# Reading a minibinder interface on a CheW-like domain

The starting design is an 80-residue minibinder that lays two helices against a CheW-like domain-containing protein from Paenibacillaceae. Helix 1 runs from the target's loop around A80, across strand residue P52, to the loop from V33 to K37. Helix 2 rests on the target's I50 and extends basic side chains toward its E79 and D81.

Target sequence: MKNYIVLGLNGEKYALSISEIQEIIKVQPITEVPCDKPFVKGVINLRGRIVPVIGLSARFGAEEAEQGPSARIVIVSSEADDIGIGVDSVDQVASFDEILPPAADNSAVASRDYLAGIGKLGDRLVSILDLKAVLGLRGEL

Starting binder: NEEEEFEEDLEAFFGIVDIFMSIYDELKELLRNGKLSGETREKYEKLKEQIMRRIQEIKKKFYKKHPPPFEELKKELEEQ

Predicted complex (target, then binder):
């Protein structure tokens, strides 16, 4: 059984597989450093280790929402290193009733490149993120 | 297959390196151009060094998993 974490972002819901998440932390001061990658918010010091933090809205080409009290940093692990993803909220753990292919319609064009699928949770649909695509590892060859 | 895994790892490892290099370059410019005071300057110098270490560690891990052709040939010669 696969479990997902449901994330809030700009009033929409997204999901990541729990297997990809190292930990979820409360927002802490991010050392903001200007970067030629607009989705990079800066770095944090996580127990003595520098971890870059990206803004998920900016990664999708949208403006970042003002940081609220529910904001979290989701630390994801890749084989290469850890990365923090800033989200507006972490809502719940979910086990989807079924997982559908990413929608083929044009209503979510910008974010479709970053989707692995659509999770059905009761009468709701939740976009499942393709973490590899989100982290900027797309094949722009 | 091995070529597909190499391409996937190349994207993963060097995508993250690219992020760190972008931050490193900005810190380097701030330290060069900025009128940074002692405590702030020391913080940014330390951060720059920490980021370069992370870059080096990530590259080392990648090349340990995917040795360059020269290194692989060198191993074969030593094996006989």
């Amino acid at each position: 059984m696969k479990n997902y974490i449901v994330l809030g972002l700009n009033g929409e819901k997204y999901a990541l597989s729990i297997s990809e998440i190292q930990e979820i932390i409360k927002v802490q001061p991010i050392t903001e450093v200007p970067c030629d990658k607009p989705f990079v918010k800066g770095v944090i010091n996580l127990r003595g280790r520098i971890v870059p933090v990206i803004g998920l809205s900016a990664r999708f080409g949208a403006e970042e929402a003002e940081q609220g009290p529910s904001a979290r940093i989701v630390i994801v692990s890749s084989e290469a290193d850890d990365i923090g993803i800033g989200v507006d909220s972490v809502d719940q753990v979910a086990s989807f009733d079924e997982i559908l292919p990413p929608a083929a319609d044009n209503s979510a064009v910008a974010s479709r490149d970053y989707l692995a699928g659509i999770g059905k949770l009761g009468d709701r649909l939740v976009s499942i993120l393709d973490l590899k695509a989100v982290l900027g590892l797309r094949g722009e060859l | 297959n091995e070529e597909e895994e190499f391409e996937e790892d190349l994207e993963a490892f060097f995508g993250i390196v690219d992020i760190f290099m972008s931050i490193y370059d900005e810190l380097k410019e701030l330290l060069r151009n900025g009128k940074l005071s002692g405590e702030t300057r020391e913080k940014y110098e330390k951060l720059k060094e920490q980021i370069m270490r992370r870059i080096q560690e990530i590259k080392k891990k990648f090349y340990k998993k995917h040795p360059p052709p020269f290194e692989e040939l060198k191993k074969e010669l030593e094996e006989q």

All structures here are modeled, so every effect on binding is a prediction, not a measurement. Each variant makes replacements in the incumbent, the best binder so far, and is compared with it.

## The middle of helix 1

What follows from F20I in helix 1 and K43I in helix 2?

Prediction: The pair is damaging. Binder F20 originally lies against target P52, while K43 only grazes target T31. The variant cannot be placed reliably, so its new contacts are unknown.

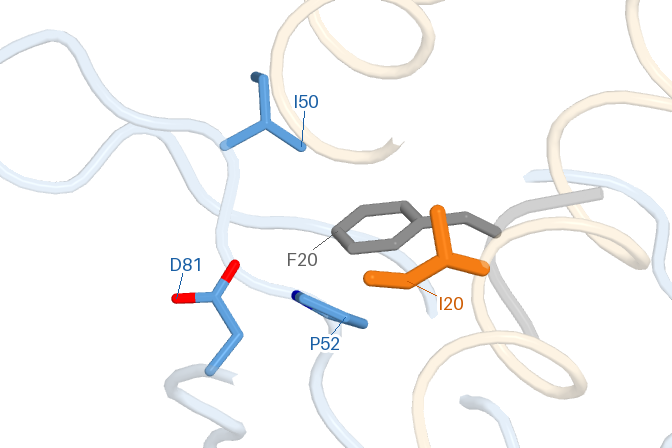
F20I near target I50, P52 and D81, with the old side chain gray, the new one orange and target residues blue. Each close-up shows one of several predicted models, with close polar atoms joined by dashes; the text follows the consensus of the predictions, so the two can differ.

How do D18E, F20V and S22F fare together?

Prediction: Binding is reduced. In the incumbent, D18 forms a salt bridge with target K37 and S22 hydrogen-bonds to target D36. Phenylalanine cannot supply that hydrogen bond, and valine offers P52 less surface, but no dependable pose confirms either explanation.

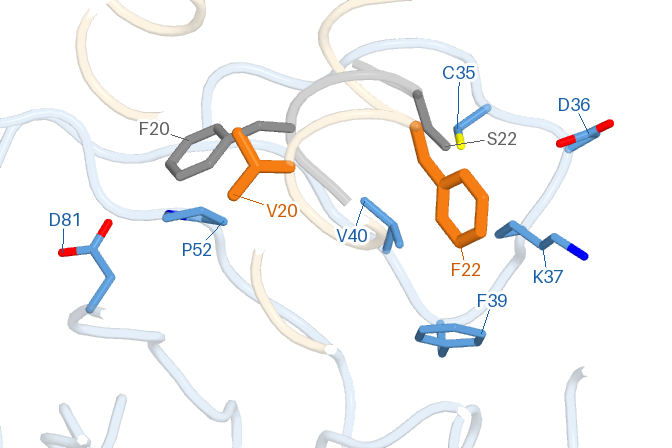
S22F and F20V near target D36, K37 and P52.

What about F20L with S22D?

Prediction: Affinity decreases, and the pose is uncertain. Aspartate may be repelled by target D36. All three variants also remove the ring at position 20, which suggests that it matters without isolating its effect.

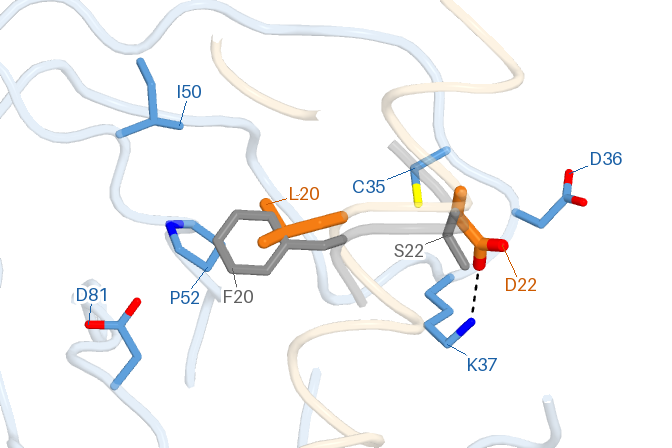
S22D and F20L near target D36, K37 and P52.

## Along the length of helix 1

What happens with A12E and L27F, toward opposite ends of the helix?

Prediction: Binding is greatly improved, and this variant becomes the incumbent. Binder A12 and L27 hardly reach the target. E12 now hydrogen-bonds to target S78 and lies against L137, while F27 packs on target V33. Both longer side chains plausibly fill unused space, though their contributions cannot be separated.

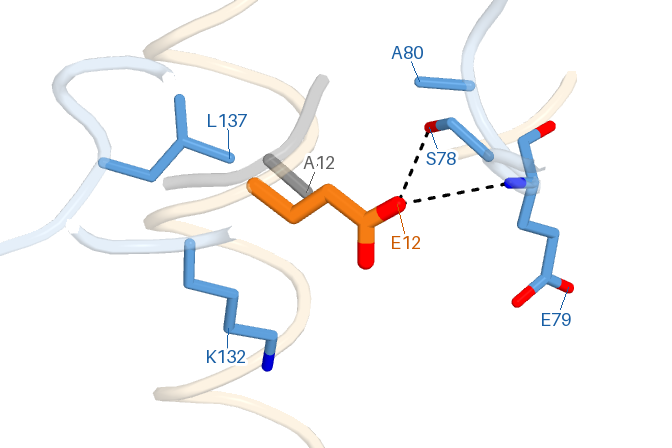
A12E near target S78, K132 and L137.

How does the new incumbent respond to D18S, I23V and R54K?

Prediction: Affinity decreases sharply. S18 loses the salt bridge to target K37. Binder I23 touches target V33, V40, V43 and P52, whereas the shorter valine reaches only V33 and V43. In helix 2, K54 keeps arginine's salt bridge to target D81 but loses its hydrogen bond to the I50 backbone. Any of these losses could contribute.

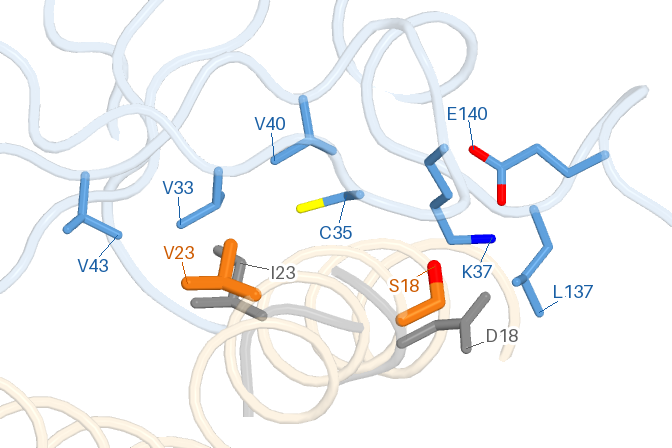
I23V and D18S near target V33, K37, V40 and V43.

What do E11M and I23Q do?

Prediction: They are strongly damaging, and no reliable pose emerges. Binder E11 only brushes target L137 and R138, so suspicion falls on glutamine, which would put a polar amide in the hydrophobic patch that I23 covers.

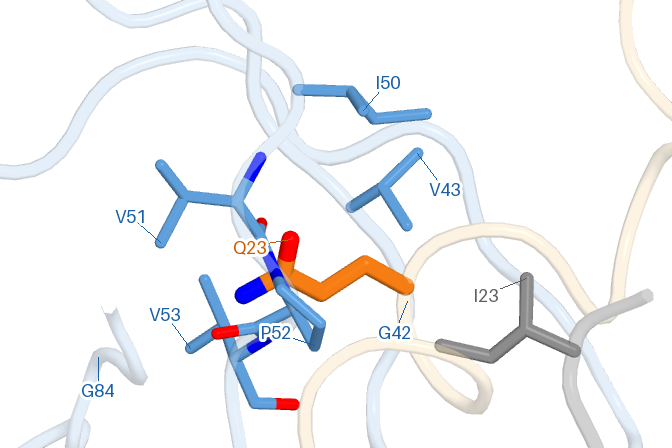
I23Q, laid onto the earlier design's pose, near target V43, I50 and P52.

What is the effect of I16V, D18G and I19T?

Prediction: Binding is much reduced. V16 keeps target A80 and I83 while trading L137 for L135. T19 keeps target P52 but loses I83, and G18 gives up the K37 salt bridge. Lost packing and charge pairing may combine with glycine's tendency to loosen a helix.

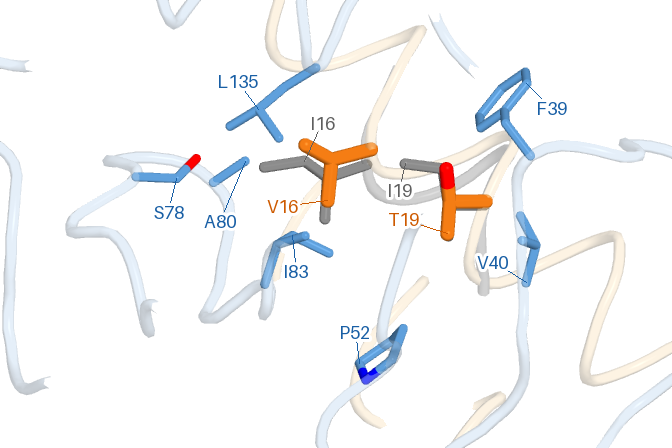
I16V and I19T near target P52, A80, I83 and L135.

Where do I16R, I23K and R54I leave the design?

Prediction: It is far inferior by the score, with no trustworthy placement. Two positive charges replace isoleucines that faced nonpolar target surface, which is probably costly. Isoleucine at binder position 54 also cannot pair with target D81.

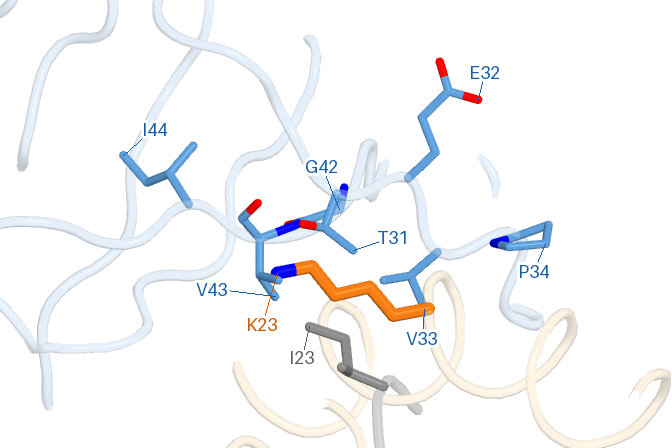
I23K, laid onto the earlier design's pose, near target T31, V33 and V43.

How do the neighboring replacements E12Y and F13I perform?

Prediction: Affinity decreases steeply. Binder E12 had bonded to target S78, and F13 had covered target E79 and A80. The new shapes may suit this loop poorly, but the pose is too uncertain to tell.

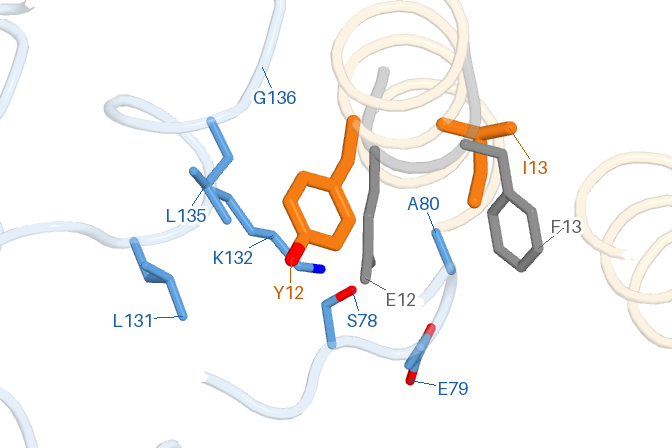
E12Y and F13I near target S78, E79, A80 and K132.

## Across the target's strands and flanking loops

What comes of F20I, I51V and R54L?

Prediction: The combination is highly damaging and yields no credible pose. It removes the ring that lies on target P52 and D81, along with the arginine that bonds to D81 and the I50 backbone. Binder I51 had little contact to lose, making the other two replacements likelier causes.

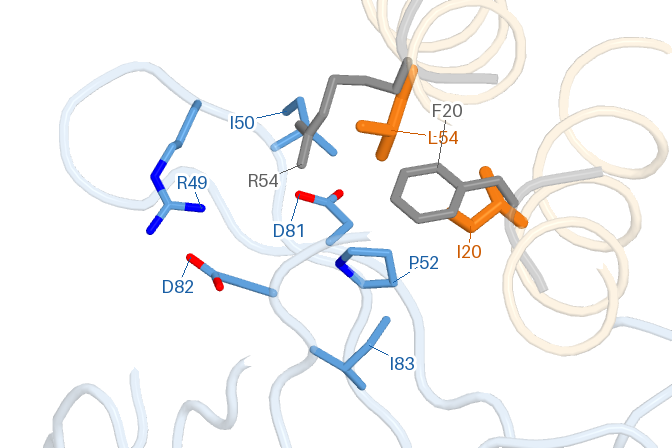
R54L and F20I near target I50, P52 and D81.

And I16T, I19L and E26G?

Prediction: Binding is improved, and all three are carried forward. T16 keeps only target A80, L19 trades target P52 for K37 while holding I83, and G26 gives up glutamate's packing on target V33, P34 and C35. These local changes do not explain the gain. A small shift in seating might, since binder F27 now also reaches target T31 and V43, and L30 reaches V33.

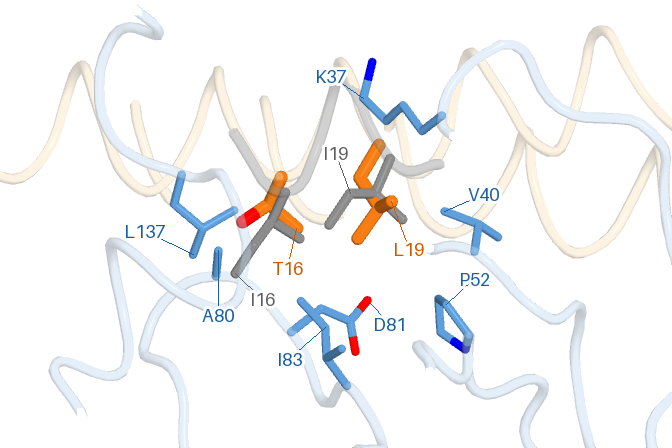
I16T and I19L near target K37, P52, A80 and I83.

What results from E12N, L19Y and L47N?

Prediction: Binding is severely reduced. N12 hydrogen-bonds to target E79 and K132, but lacks the S78 bond and the K132 salt bridge that E12 makes in this incumbent. In helix 2, N47 keeps target I50 but loses T31. Y19 spreads onto target F39, V40, L135 and L137, so touching more residues does not ensure a better design.

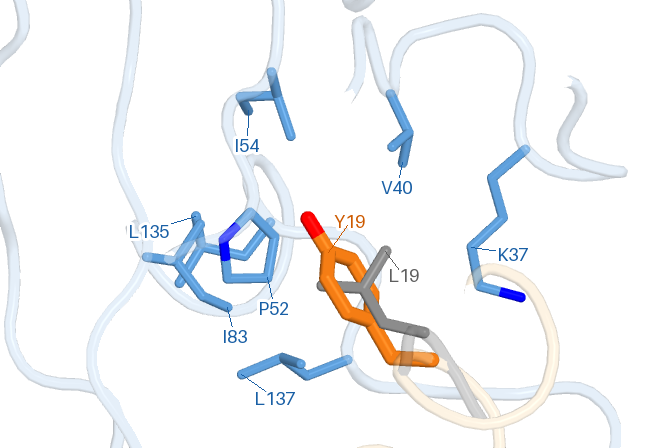
L19Y near target K37, V40, I83, L135 and L137.

What changes with F27Y and E29D?

Prediction: The pair is tolerated, scoring about the same, and the incumbent stays. Y27 holds target V33 and hydrogen-bonds to the T31 backbone, but loses packing on T31 and V43. The shorter D29 no longer reaches target P34. Gains and losses may roughly cancel.

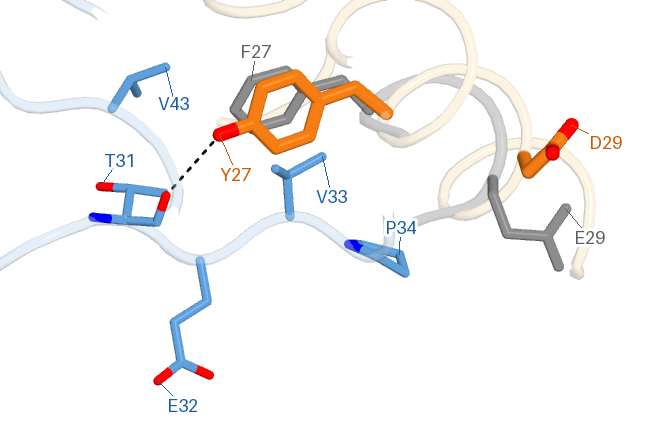
F27Y and E29D near target T31, V33, P34 and V43.

How does E12A with D18E compare?

Prediction: Affinity decreases. E18 preserves the salt bridge to target K37, whereas A12 forfeits the bonds to target S78, E79 and K132. That lost polar network is the likelier cause.

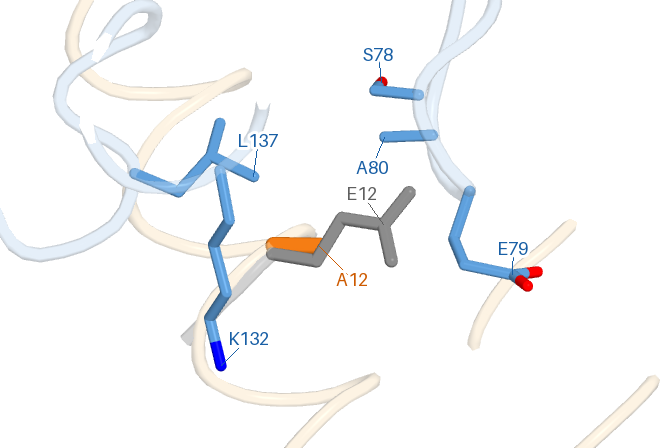
E12A near target S78, E79 and K132.

## The charged edges of the interface

What happens when E11A joins R54Q?

Prediction: The pair is advantageous and gives a new incumbent. A11 packs against target R138, which glutamate only skimmed. Q54 keeps the hydrogen bond to the target's I50 backbone and replaces the D81 salt bridge with a hydrogen bond. It also removes a positive charge beside target R49, which now pairs with binder E57. Relieving that repulsion may help, although A11 could share the credit.

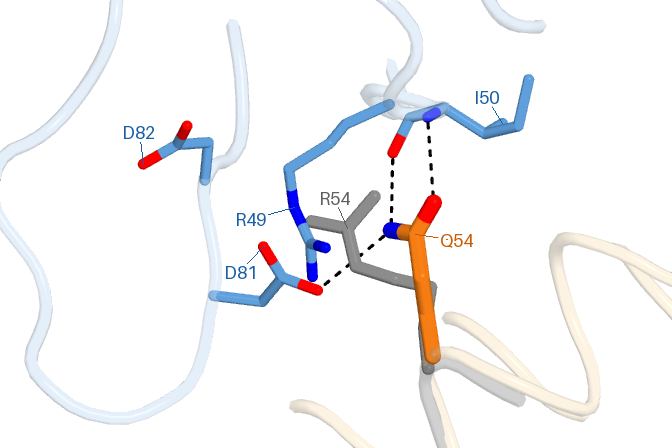
R54Q near target R49, I50 and D81.

How do G26M and E57Y fare?

Prediction: The variant is markedly inferior by the score. M26 packs on target V33, P34 and C35, which glycine scarcely reaches, but Y57 loses the R49 salt bridge and makes no lasting contact. Binder F13 also leaves target E79 and A80, hinting that helix 1 is displaced.

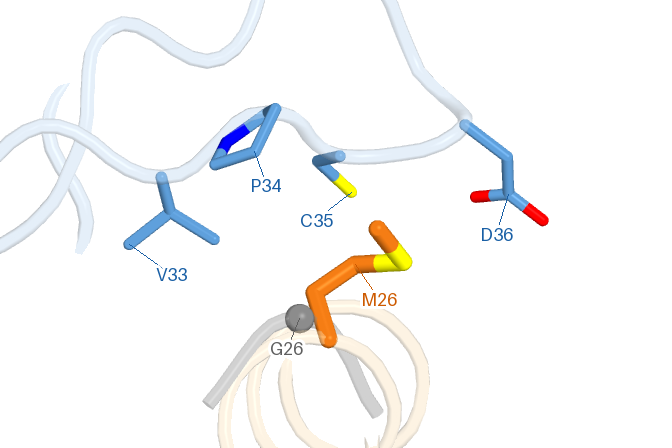
G26M near target V33, P34 and C35.

What is the effect of S22P with K61R?

Prediction: Binding is essentially unchanged, and neither replacement is kept. P22 rests on target K37 but loses serine's hydrogen bonds to D36 and K37, and binder D18 loses its salt bridge. R61 retains the bond to the target's A80 backbone while bringing positive charge near R49. The contacts do not explain why these changes cost so little.

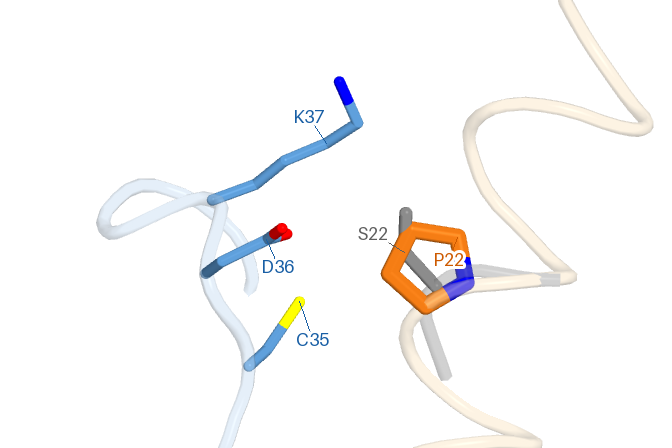
S22P near target C35, D36 and K37.

What do E12W and K65R bring?

Prediction: Binding is reduced. R65 maintains lysine's salt bridge to target E79. W12 lies against target S78, L131, K132, L135 and L137 but gives up glutamate's hydrogen bonds and salt bridge, suggesting that nonpolar bulk is a poor substitute here.

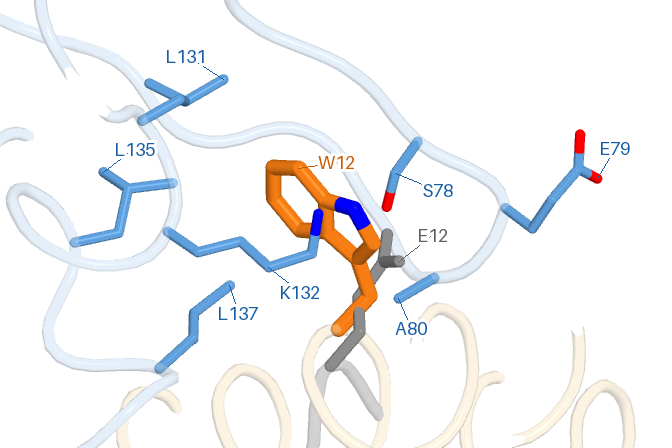
E12W near target S78, L131, K132, L135 and L137.

## What this target wants from a binder

The best design carries E11A, A12E, I16T, I19L, E26G, L27F and R54Q. It is far superior to the start by the score, and its interface is modeled with confidence.

Final binder: NEEEEFEEDLAEFFGTVDLFMSIYDGFKELLRNGKLSGETREKYEKLKEQIMRQIQEIKKKFYKKHPPPFEELKKELEEQ

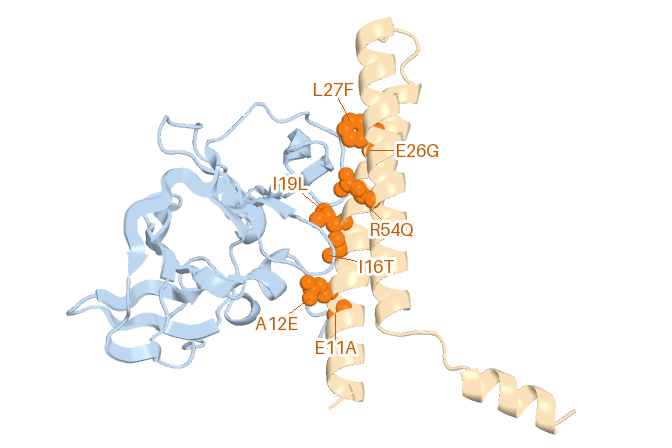
The final complex, with the target pale blue, the binder pale orange and side chains that differ from the start as orange spheres.

The predictions favor a hydrophobic stripe on helix 1: L19 against target P52, I54 and I83, F20 against P52 and D81, I23 over V40, V43 and P52, and an aromatic ring at position 27 on V33. Binder L47 extends this surface onto target T31 and I50.

Around that stripe, they favor matched polar groups. Glutamate at binder position 12 engages target S78, E79 and K132, and neutral glutamine at 54 bonds to target D81 and the I50 backbone. Binder E57 pairs with target R49, and a basic residue at 65 with target E79. An acid at 18 can pair with target K37, though one variant loses that bridge at little apparent cost. Small side chains suit positions 11, 16 and 26 in this design.

The predictions argue against aliphatic replacements for F20, smaller or polar residues at 23, nonpolar residues at 54 and giving up E12. Because every variant combines replacements, these preferences remain inferences about individual positions.